Antibody Fv designs against the S1-like domain of C146.08c

The site on the S1-like domain of Schizosaccharomyces pombe protein C146.08c poses a problem of mixed chemistry. Acidic and basic side chains are interleaved along one loop, beside strands that carry both hydrophobic residues and glutamates. A charged group on the binder that approaches an opposite charge is therefore seldom far from a like one.

Target sequence: SFDPPARLEKDQVVAKVVQLKGSALFMVVENNGQELLVEMPPKYRNKIWVRRNGFVIVDKSEFLEKDNKIDGTILYV

Starting antibody Fv: VH: QVQLVQSGAEVKKPGASVKVSCKASGYTSTDYQDNWVRQAPGQGLEWMGEIRTSNGYIYYDEKFQGRVTMTRDTSISTAYMELSRLRSDDTAVYYCARTIERKGGGNSYWGQGTTVTVSS VL: DIQMTQSPSFLSASVGDRVTITCRASQSVKDKLAWYQQKPEKAPKRLIYKADLLESGVPSRFSGSGSGTEFTLTISSLQPEDFATYYCQQSAGTTATFGQGTKLEIK

Predicted structure:
């Protein structure tokens, strides 16, 4: 159910899951070492599981200019 | 403009619980977070937790995990914070605060504070 | 978790002075840093968010700078109404943490 896209859109990144934070939040890290706090979309809550050291595609576009601790949303696992 | 009005002062005995309310008015946005922050006499600010409307999730500081419950009743635009198993060092002013989440900036609004005194 | 340390804890200054308050984080908080002003027996008021963005209605004599682990609040010309306690707050993780505060008093 989570086929990765053929290419990444602007503001989409690949990141490794380093910590499960509960309440559908995950700390992830990009190749450049940047840490991001990302959320699982509510529509996937309790349906899709994210594992420590697994990889996800993160969409940052909705969060770039918000006054928000969340840096992005998980698109694909 | 958003205005937050909190319930009145409370005096409690150790072991009891307190539930503080925070009623919002003047609000039309759907994306915001409600925070609870307390301040003991003569001390600094201490963040307790938040509810986010965008995802419906609640995040607590570990210090309060297991003793605090944050809820909302959207039909009356009111947020609640309940703290159980009170002890004397929970004596503080408890604030609700709302941050509006939108692109291009946000606004932060604070309630007037609710004094909770825990004494034997 | 992320600890925030403010300096100085106490500052005495005169009207017209330029004052600087520093906040350090135990690990990077990126730009997720806010500054608050609190007067006695009043709720805090947010002045700065995202390290350097001014909240609506806050006088331009207030400015913020920094990123990562070190941040500064500057008041360019101190006014009588600026005597208060100032707090920084990080919100980079799942929790938030305030600094211990800086009390700014009249000399």
């Amino acid at each position: 159910s989570f086929d990765p896209p053929a290419r990444l859109e602007k503001d989409q990144v690949v990141a490794k899951v380093v910590q499960l934070k509960g309440s559908a939040l995950f700390m992830v890290v990009e190749n450049n070492g940047q840490e991001l706090l990302v959320e699982m979309p509510p529509k996937y809550r309790n349906k899709i599981w994210v594992r420590r050291n697994g990889f996800v595609i993160v969409d940052k576009s909705e969060f770039l200019e918000k006054d928000n601790k969340i840096d992005g949303t998980i698109l694909y696992v | 403009q958003v205005q937050l009005v909190q319930s009145g002062a409370e005096v409690k005995k150790p072991g009891a619980s307190v539930k503080v309310s925070c009623k919002a008015s003047g609000y039309t946005s759907t994306d915001y977070q409600d925070n609870w922050v307390r301040q003991a006499p003569g001390q600094g600010l201490e963040w307790m937790g938040e509810i986010r409307t965008s995802n419906g999730y609640i995040y607590y500081d570990e210090k309060f995990q297991g003793r605090v419950t944050m809820t909302r009743d959207t039909s009356i635009s009111t947020a609640y914070m309940e703290l159980s198993r009170l002890r004397s060092d929970d004596t503080a002013v408890y604030y609700c605060a709302r941050t509006i989440e939108r692109k291009g900036g946000g606004n932060s609004y604070w309630g007037q504070g609710t004094t909770v005194t825990v004494s034997s | 978790d992320i600890q925030m340390t403010q300096s100085p804890s106490f500052l005495s200054a005169s009207v017209g002075d330029r004052v600087t308050i520093t906040c350090r984080a135990s690990q990077s908080v990126k730009d997720k840093l806010a500054w608050y002003q609190q007067k006695p027996e009043k709720a805090p008021k947010r002045l700065i968010y995202k390290a350097d963005l001014l909240e609506s209605g806050v006088p331009s004599r207030f400015s913020g700078s920094g990123s990562g682990t070190e941040f500064t609040l500057t008041i360019s010309s101190l006014q009588p109404e600026d005597f208060a306690t100032y707090y920084c707050q990080q919100s980079a993780g799942t929790t938030a943490t305030f600094g211990q505060g800086t009390k700014l008093e009249i000399k």

Nothing here is measured in an experiment; structures and binding effects alike are computed predictions. Residues are numbered sequentially along each chain, not by an antibody numbering scheme. Binder residues are marked heavy-chain or light-chain, and all others belong to the target. Each design is made from the best design so far and compared with it. At first that is the starting Fv, which has no reliable placement on the target.

1. Light-chain K30H exchanges a CDR-L1 lysine, whose contacts are unknown, for a shorter and mostly neutral histidine. The prediction is as poor as before. The Fv still has no dependable position, so no partner can be assigned to the ring, and the lysine stays.

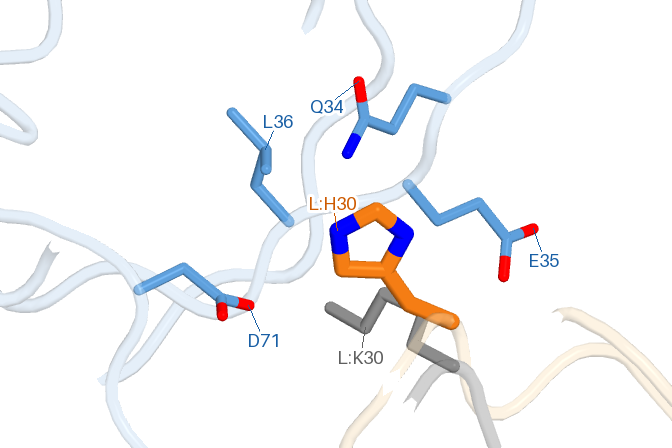
Light-chain K30H, with the old side chain in gray, the new one in orange, and target Gln34, Glu35, Leu36 and Asp71 in blue. Each close-up shows one of several predicted models, with close polar atoms joined by dashes; the text counts only contacts that most of the models share.

2. Heavy-chain Y59N replaces a CDR-H2 tyrosine of undetermined contacts with a small amide. Predicted binding remains just as weak. Asparagine can hydrogen-bond but offers much less packing surface, a difference that cannot be judged without a credible complex. The substitution is dropped.

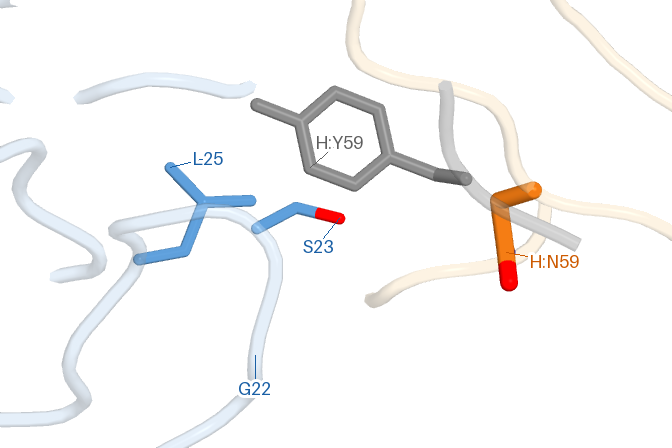
Heavy-chain Y59N with target Gly22, Ser23 and Leu25.

3. Heavy-chain R52D + light-chain K30L reverses a charge in CDR-H2 and makes a CDR-L1 position hydrophobic. Neither original residue has an identifiable partner. The design comes out level with the start in the prediction. Removing these two positive charges does not settle the Fv on the target, and the pair is set aside.

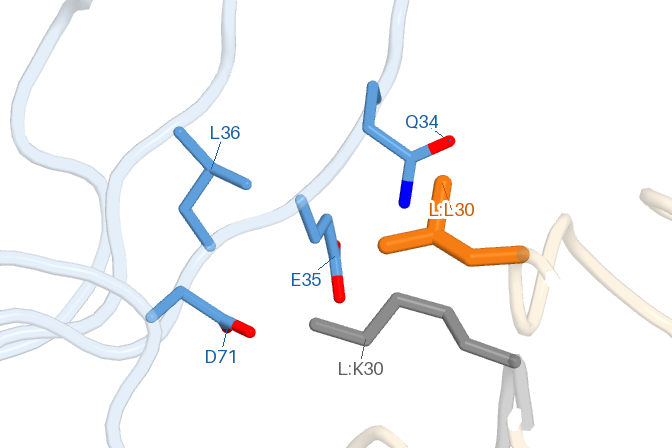
Light-chain K30L with target Gln34, Glu35, Leu36 and Asp71.

4. Light-chain S91D puts a carboxylate in CDR-L3, in place of a serine with no established contacts. Predicted affinity stays equally poor. The target has lysines that could pair with an aspartate, but the model is too uncertain to support any such pairing. The serine remains.

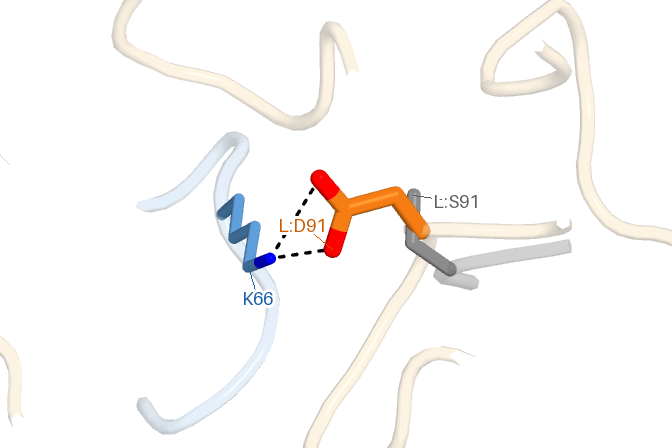
Light-chain S91D with target Lys66, the old binder superimposed on the new pose.

5. Heavy-chain Y59N + light-chain T94E combines the CDR-H2 asparagine with a glutamate in CDR-L3. What the tyrosine and threonine touch is unresolved. The prediction neither improves nor worsens. With the orientation of the Fv still in doubt, there are no contacts to interpret, and neither substitution is kept.

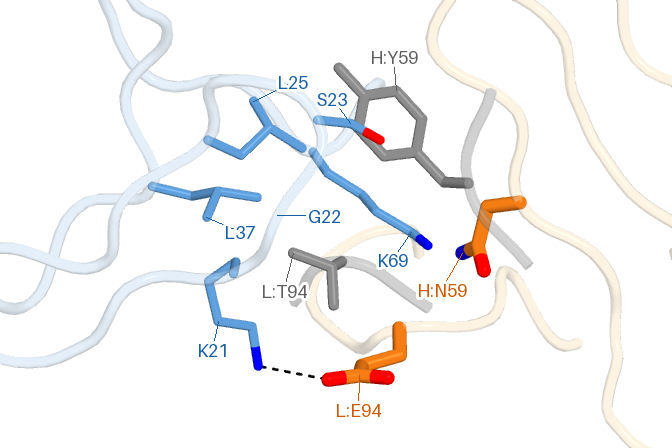
Heavy-chain Y59N + light-chain T94E with target Lys21, Gly22, Ser23, Leu25, Leu37 and Lys69.

6. Heavy-chain Y57T shortens another CDR-H2 tyrosine, also without known partners, keeping a hydroxyl but removing the ring. This design ties with the start in the prediction. No trustworthy interface forms around the threonine, and the tyrosine is retained.

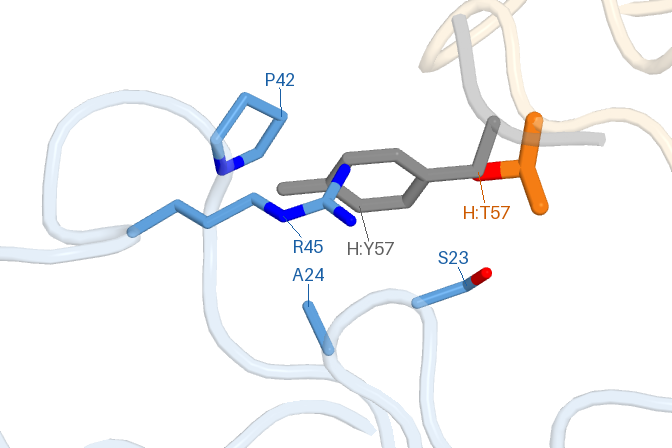
Heavy-chain Y57T with target Ser23, Ala24, Pro42 and Arg45.

7. Heavy-chain E101T trades a CDR-H3 glutamate, whose contacts are undefined, for a small neutral side chain. Predicted affinity is unchanged. Losing this negative charge leaves the placement as uncertain as before, so the substitution is not carried forward.

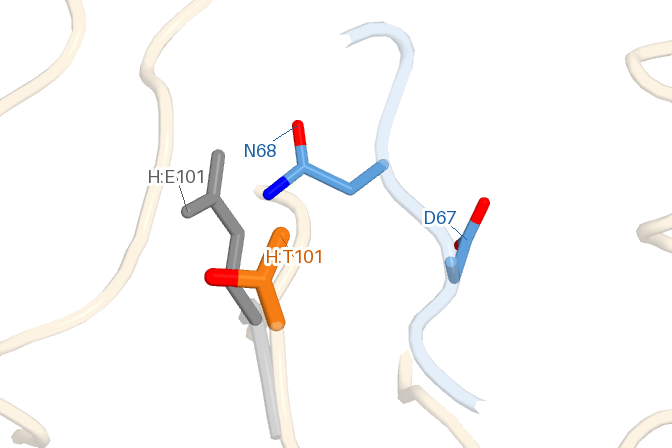
Heavy-chain E101T with target Asp67 and Asn68.

8. Heavy-chain Y57D turns the tyrosine of design 6, still without assigned contacts, into a short acid. The prediction is again as poor as the start, which remains the best design so far. A tie between two unplaced binders says little about whether a formed interface would tolerate the substitution.

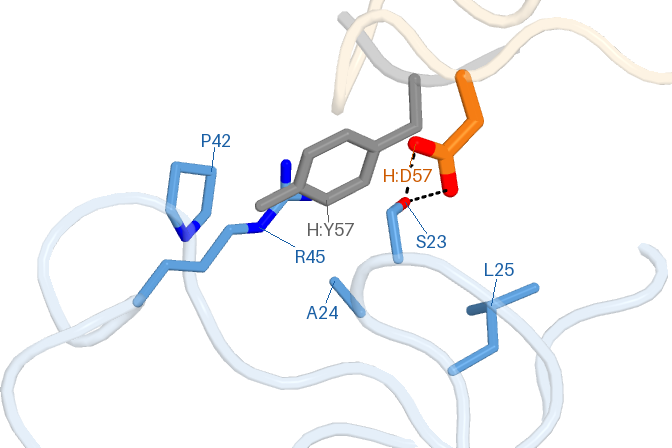
Heavy-chain Y57D with target Ser23, Ala24, Leu25, Pro42 and Arg45.

9. Light-chain K30L + L53R removes a positive charge from CDR-L1 and adds one to CDR-L2. Neither old residue has defined contacts. The design comes out ahead in the prediction, and both substitutions are carried forward. The Fv now has an interpretable position, with light-chain Leu30 resting against Met27, Glu35, Leu36 and Leu37 on the strands, while light-chain Arg53 only grazes Glu65 and Lys66. Leucine plausibly suits that partly hydrophobic surface, and arginine may complement the acids of the loop. Neither can take the credit alone: the leucine brings no gain as part of design 3, and the arginine is not tested separately.

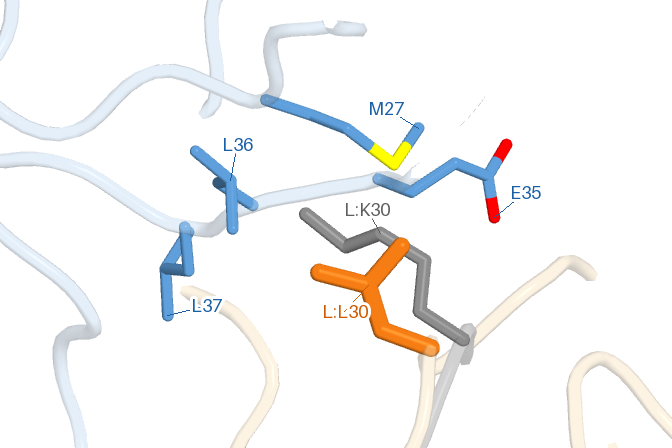
Light-chain K30L with target Met27, Glu35, Leu36 and Leu37, the old binder superimposed on the new pose.

10. Light-chain L30R replaces the leucine lying against Met27, Glu35, Leu36 and Leu37 with a long cationic side chain. Predicted affinity increases slightly, making this the best design so far. The arginine keeps contact with Glu35, hydrogen-bonds to the Lys69 backbone and forms a salt bridge with Asp71. The Fv also shifts, so that heavy-chain Arg52 bonds to Asn68 and heavy-chain Tyr57 to Arg45, while several CDR-H2 contacts with Glu39 disappear. The new polar bonds probably just outweigh what is lost. Positive charge here is evidently not sufficient by itself, since the starting Fv has a lysine at this position.

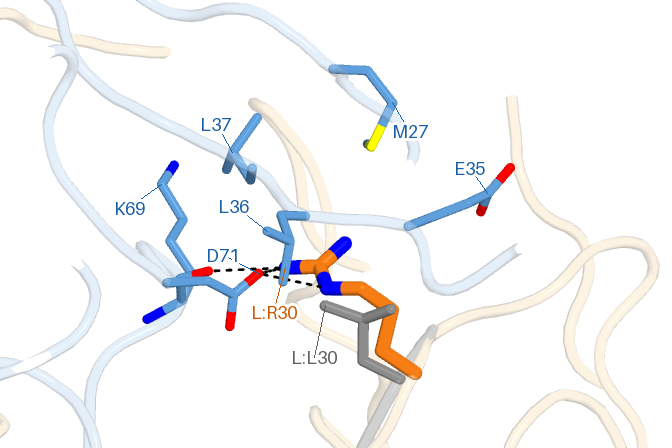
Light-chain L30R with target Met27, Glu35, Leu36, Leu37, Lys69 and Asp71, the old binder superimposed on the new pose.

11. Heavy-chain G106S adds a side chain to a CDR-H3 glycine that makes no consistent contact with the target. Predicted affinity decreases, and the glycine stays. The serine sits against Asp67, and heavy-chain Asp31 gains a salt bridge with Lys66, but heavy-chain Asn55 loses its hydrogen bond to Glu39 and CDR-H3 contacts with Glu65 and Asn68 are lost. These mixed changes do not clearly explain the result. Glycine may allow a loop shape or a close approach that serine hinders.

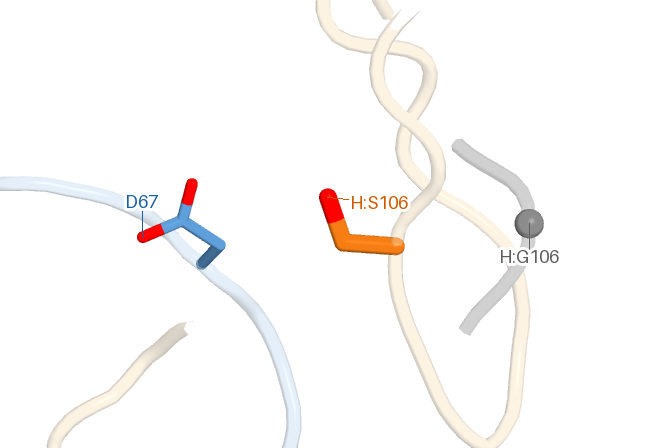
Heavy-chain G106S with target Asp67, the old binder superimposed on the new pose.

12. Heavy-chain R102E reverses the charge of a CDR-H3 residue that only brushes Lys66 and Asp67. Predicted affinity is about the same, so design 10 remains the best design so far. The glutamate is just as marginal to those two residues. Elsewhere, heavy-chain Arg52 leaves Asn68 and Lys69 for Ile70 and a salt bridge with Glu39. A peripheral position beside one base and one acid probably has little reason to prefer either charge.

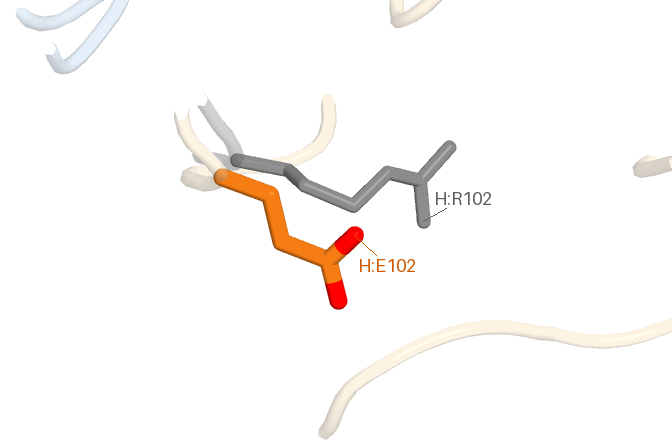
Heavy-chain R102E, with no target residue near enough to be drawn.

13. Heavy-chain Y57E puts a glutamate in place of the tyrosine that now lies against Ser23 and Arg45 and hydrogen-bonds to the latter. This design comes out behind in the prediction and is not kept. The glutamate hydrogen-bonds to Ser23 but forms no salt bridge with Arg45, despite their opposite charges. Heavy-chain Arg52 rearranges as it does in design 12, where there is no net cost, so the likelier cause is the loss of the tyrosine's packing and its bond to Arg45.

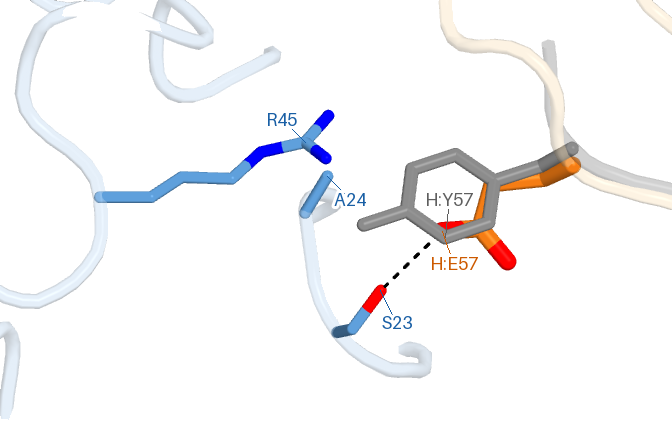
Heavy-chain Y57E with target Ser23, Ala24 and Arg45.

14. Heavy-chain R52D reverses the charge of a CDR-H2 arginine that hydrogen-bonds to Asn68 and lies against the likewise positive Lys69. Predicted affinity increases, and the substitution is adopted. The aspartate preserves the bond to Asn68. Heavy-chain Tyr59 now contacts Lys69, heavy-chain Tyr57 moves from Ser23 to Leu25, and heavy-chain Glu50 exchanges its salt bridge with Lys69 for simple packing. Relief of repulsion probably helps, although the arginine also leaves Lys69 in design 12 without benefit, so the aspartate's small size or negative charge may matter too. The same substitution brings no gain in design 3, which suggests that its value depends on the rest of the interface.

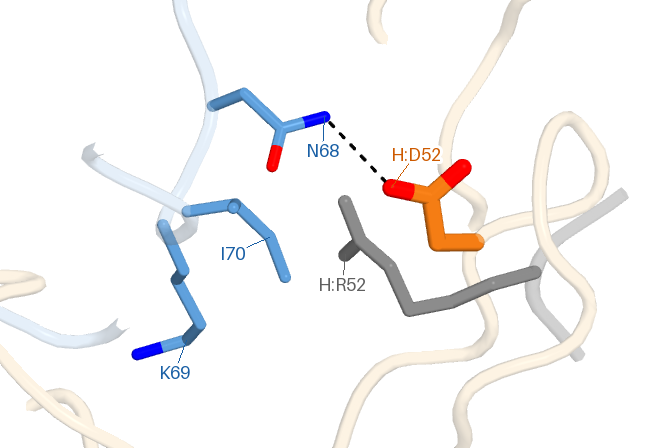
Heavy-chain R52D with target Asn68, Lys69 and Ile70.

15. Heavy-chain Y57K + light-chain S91W alters CDR-H2 and CDR-L3 together. The tyrosine contacts Leu25, Glu39 and Ile70 and hydrogen-bonds to Glu39 and Arg45, while the serine bonds to Lys69 through its own backbone. The design comes out far behind in the prediction, and both substitutions are discarded. The new lysine touches Ser23 and Leu25, bonds to the Ser23 backbone and forms a salt bridge with Glu39. The tryptophan lies across Asp67, Asn68 and Lys69 without the serine's hydrogen bond, and heavy-chain Glu101 loses its bond to the Asp67 backbone. Losing the tyrosine ring, crowding the target loop, or both may be responsible; the pair does not separate them.

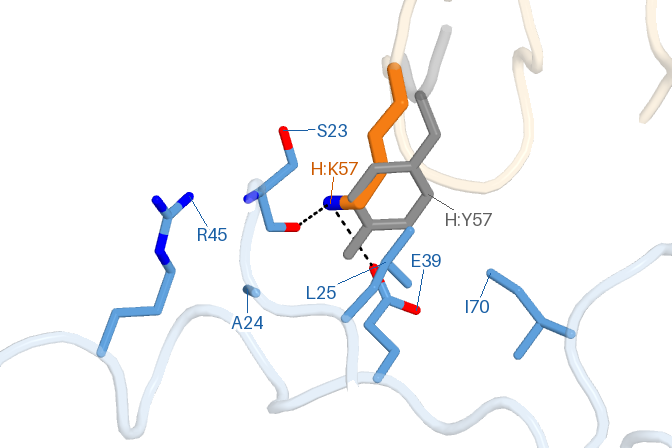
Heavy-chain Y57K with target Ser23, Ala24, Leu25, Glu39, Arg45 and Ile70.

Design 14 is the best overall, differing from the start by heavy-chain R52D + light-chain K30R + light-chain L53R. It comes out far ahead of the starting Fv in the prediction, with moderate confidence in the modelled interface.

Final Fv sequence: VH: QVQLVQSGAEVKKPGASVKVSCKASGYTSTDYQDNWVRQAPGQGLEWMGEIDTSNGYIYYDEKFQGRVTMTRDTSISTAYMELSRLRSDDTAVYYCARTIERKGGGNSYWGQGTTVTVSS VL: DIQMTQSPSFLSASVGDRVTITCRASQSVRDKLAWYQQKPEKAPKRLIYKADRLESGVPSRFSGSGSGTEFTLTISSLQPEDFATYYCQQSAGTTATFGQGTKLEIK

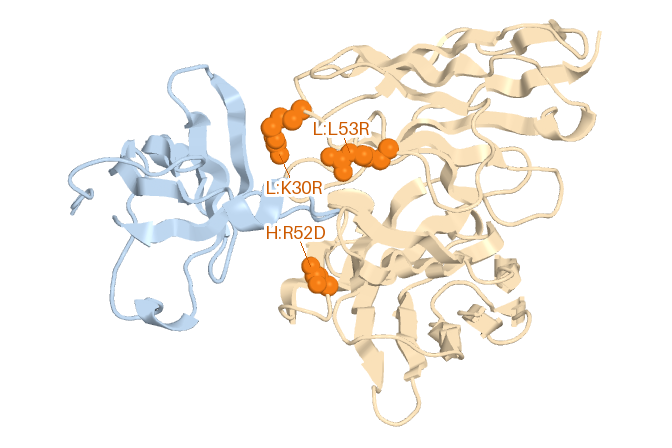
The whole final complex, with the target in pale blue, the binder in pale orange and the side chains that differ from the start as orange spheres.

The predictions favor a binder that matches the loop from Glu65 to Asp71 residue by residue. Its acids call for long basic side chains: light-chain Arg53 pairs with Glu65, light-chain framework Arg46 with Asp67, and light-chain Arg30 and Lys32 with Asp71. Asn68 and Lys69 call for different chemistry. A short acid at heavy-chain position 52 bonds to Asn68, while Lys69 lies against heavy-chain Glu50 and Tyr59 and bonds to the backbone of light-chain Ser91, Gly93 and Thr95. Heavy-chain Glu101 and light-chain Lys50 add hydrogen bonds to the target backbone. Many of these roles rest on the final model alone, without an isolating substitution.

Beside the loop, the predictions favor tyrosine at heavy-chain position 57, where it combines packing against Leu25 and Ile70 with hydrogen bonds to Glu39 and Arg45. They prefer glycine to serine at heavy-chain position 106 and accept either charge at heavy-chain position 102. They argue against a heavy-chain arginine beside the Lys69 side chain, against glutamate at heavy-chain position 57, and most strongly against lysine there combined with a bulky tryptophan at light-chain position 91.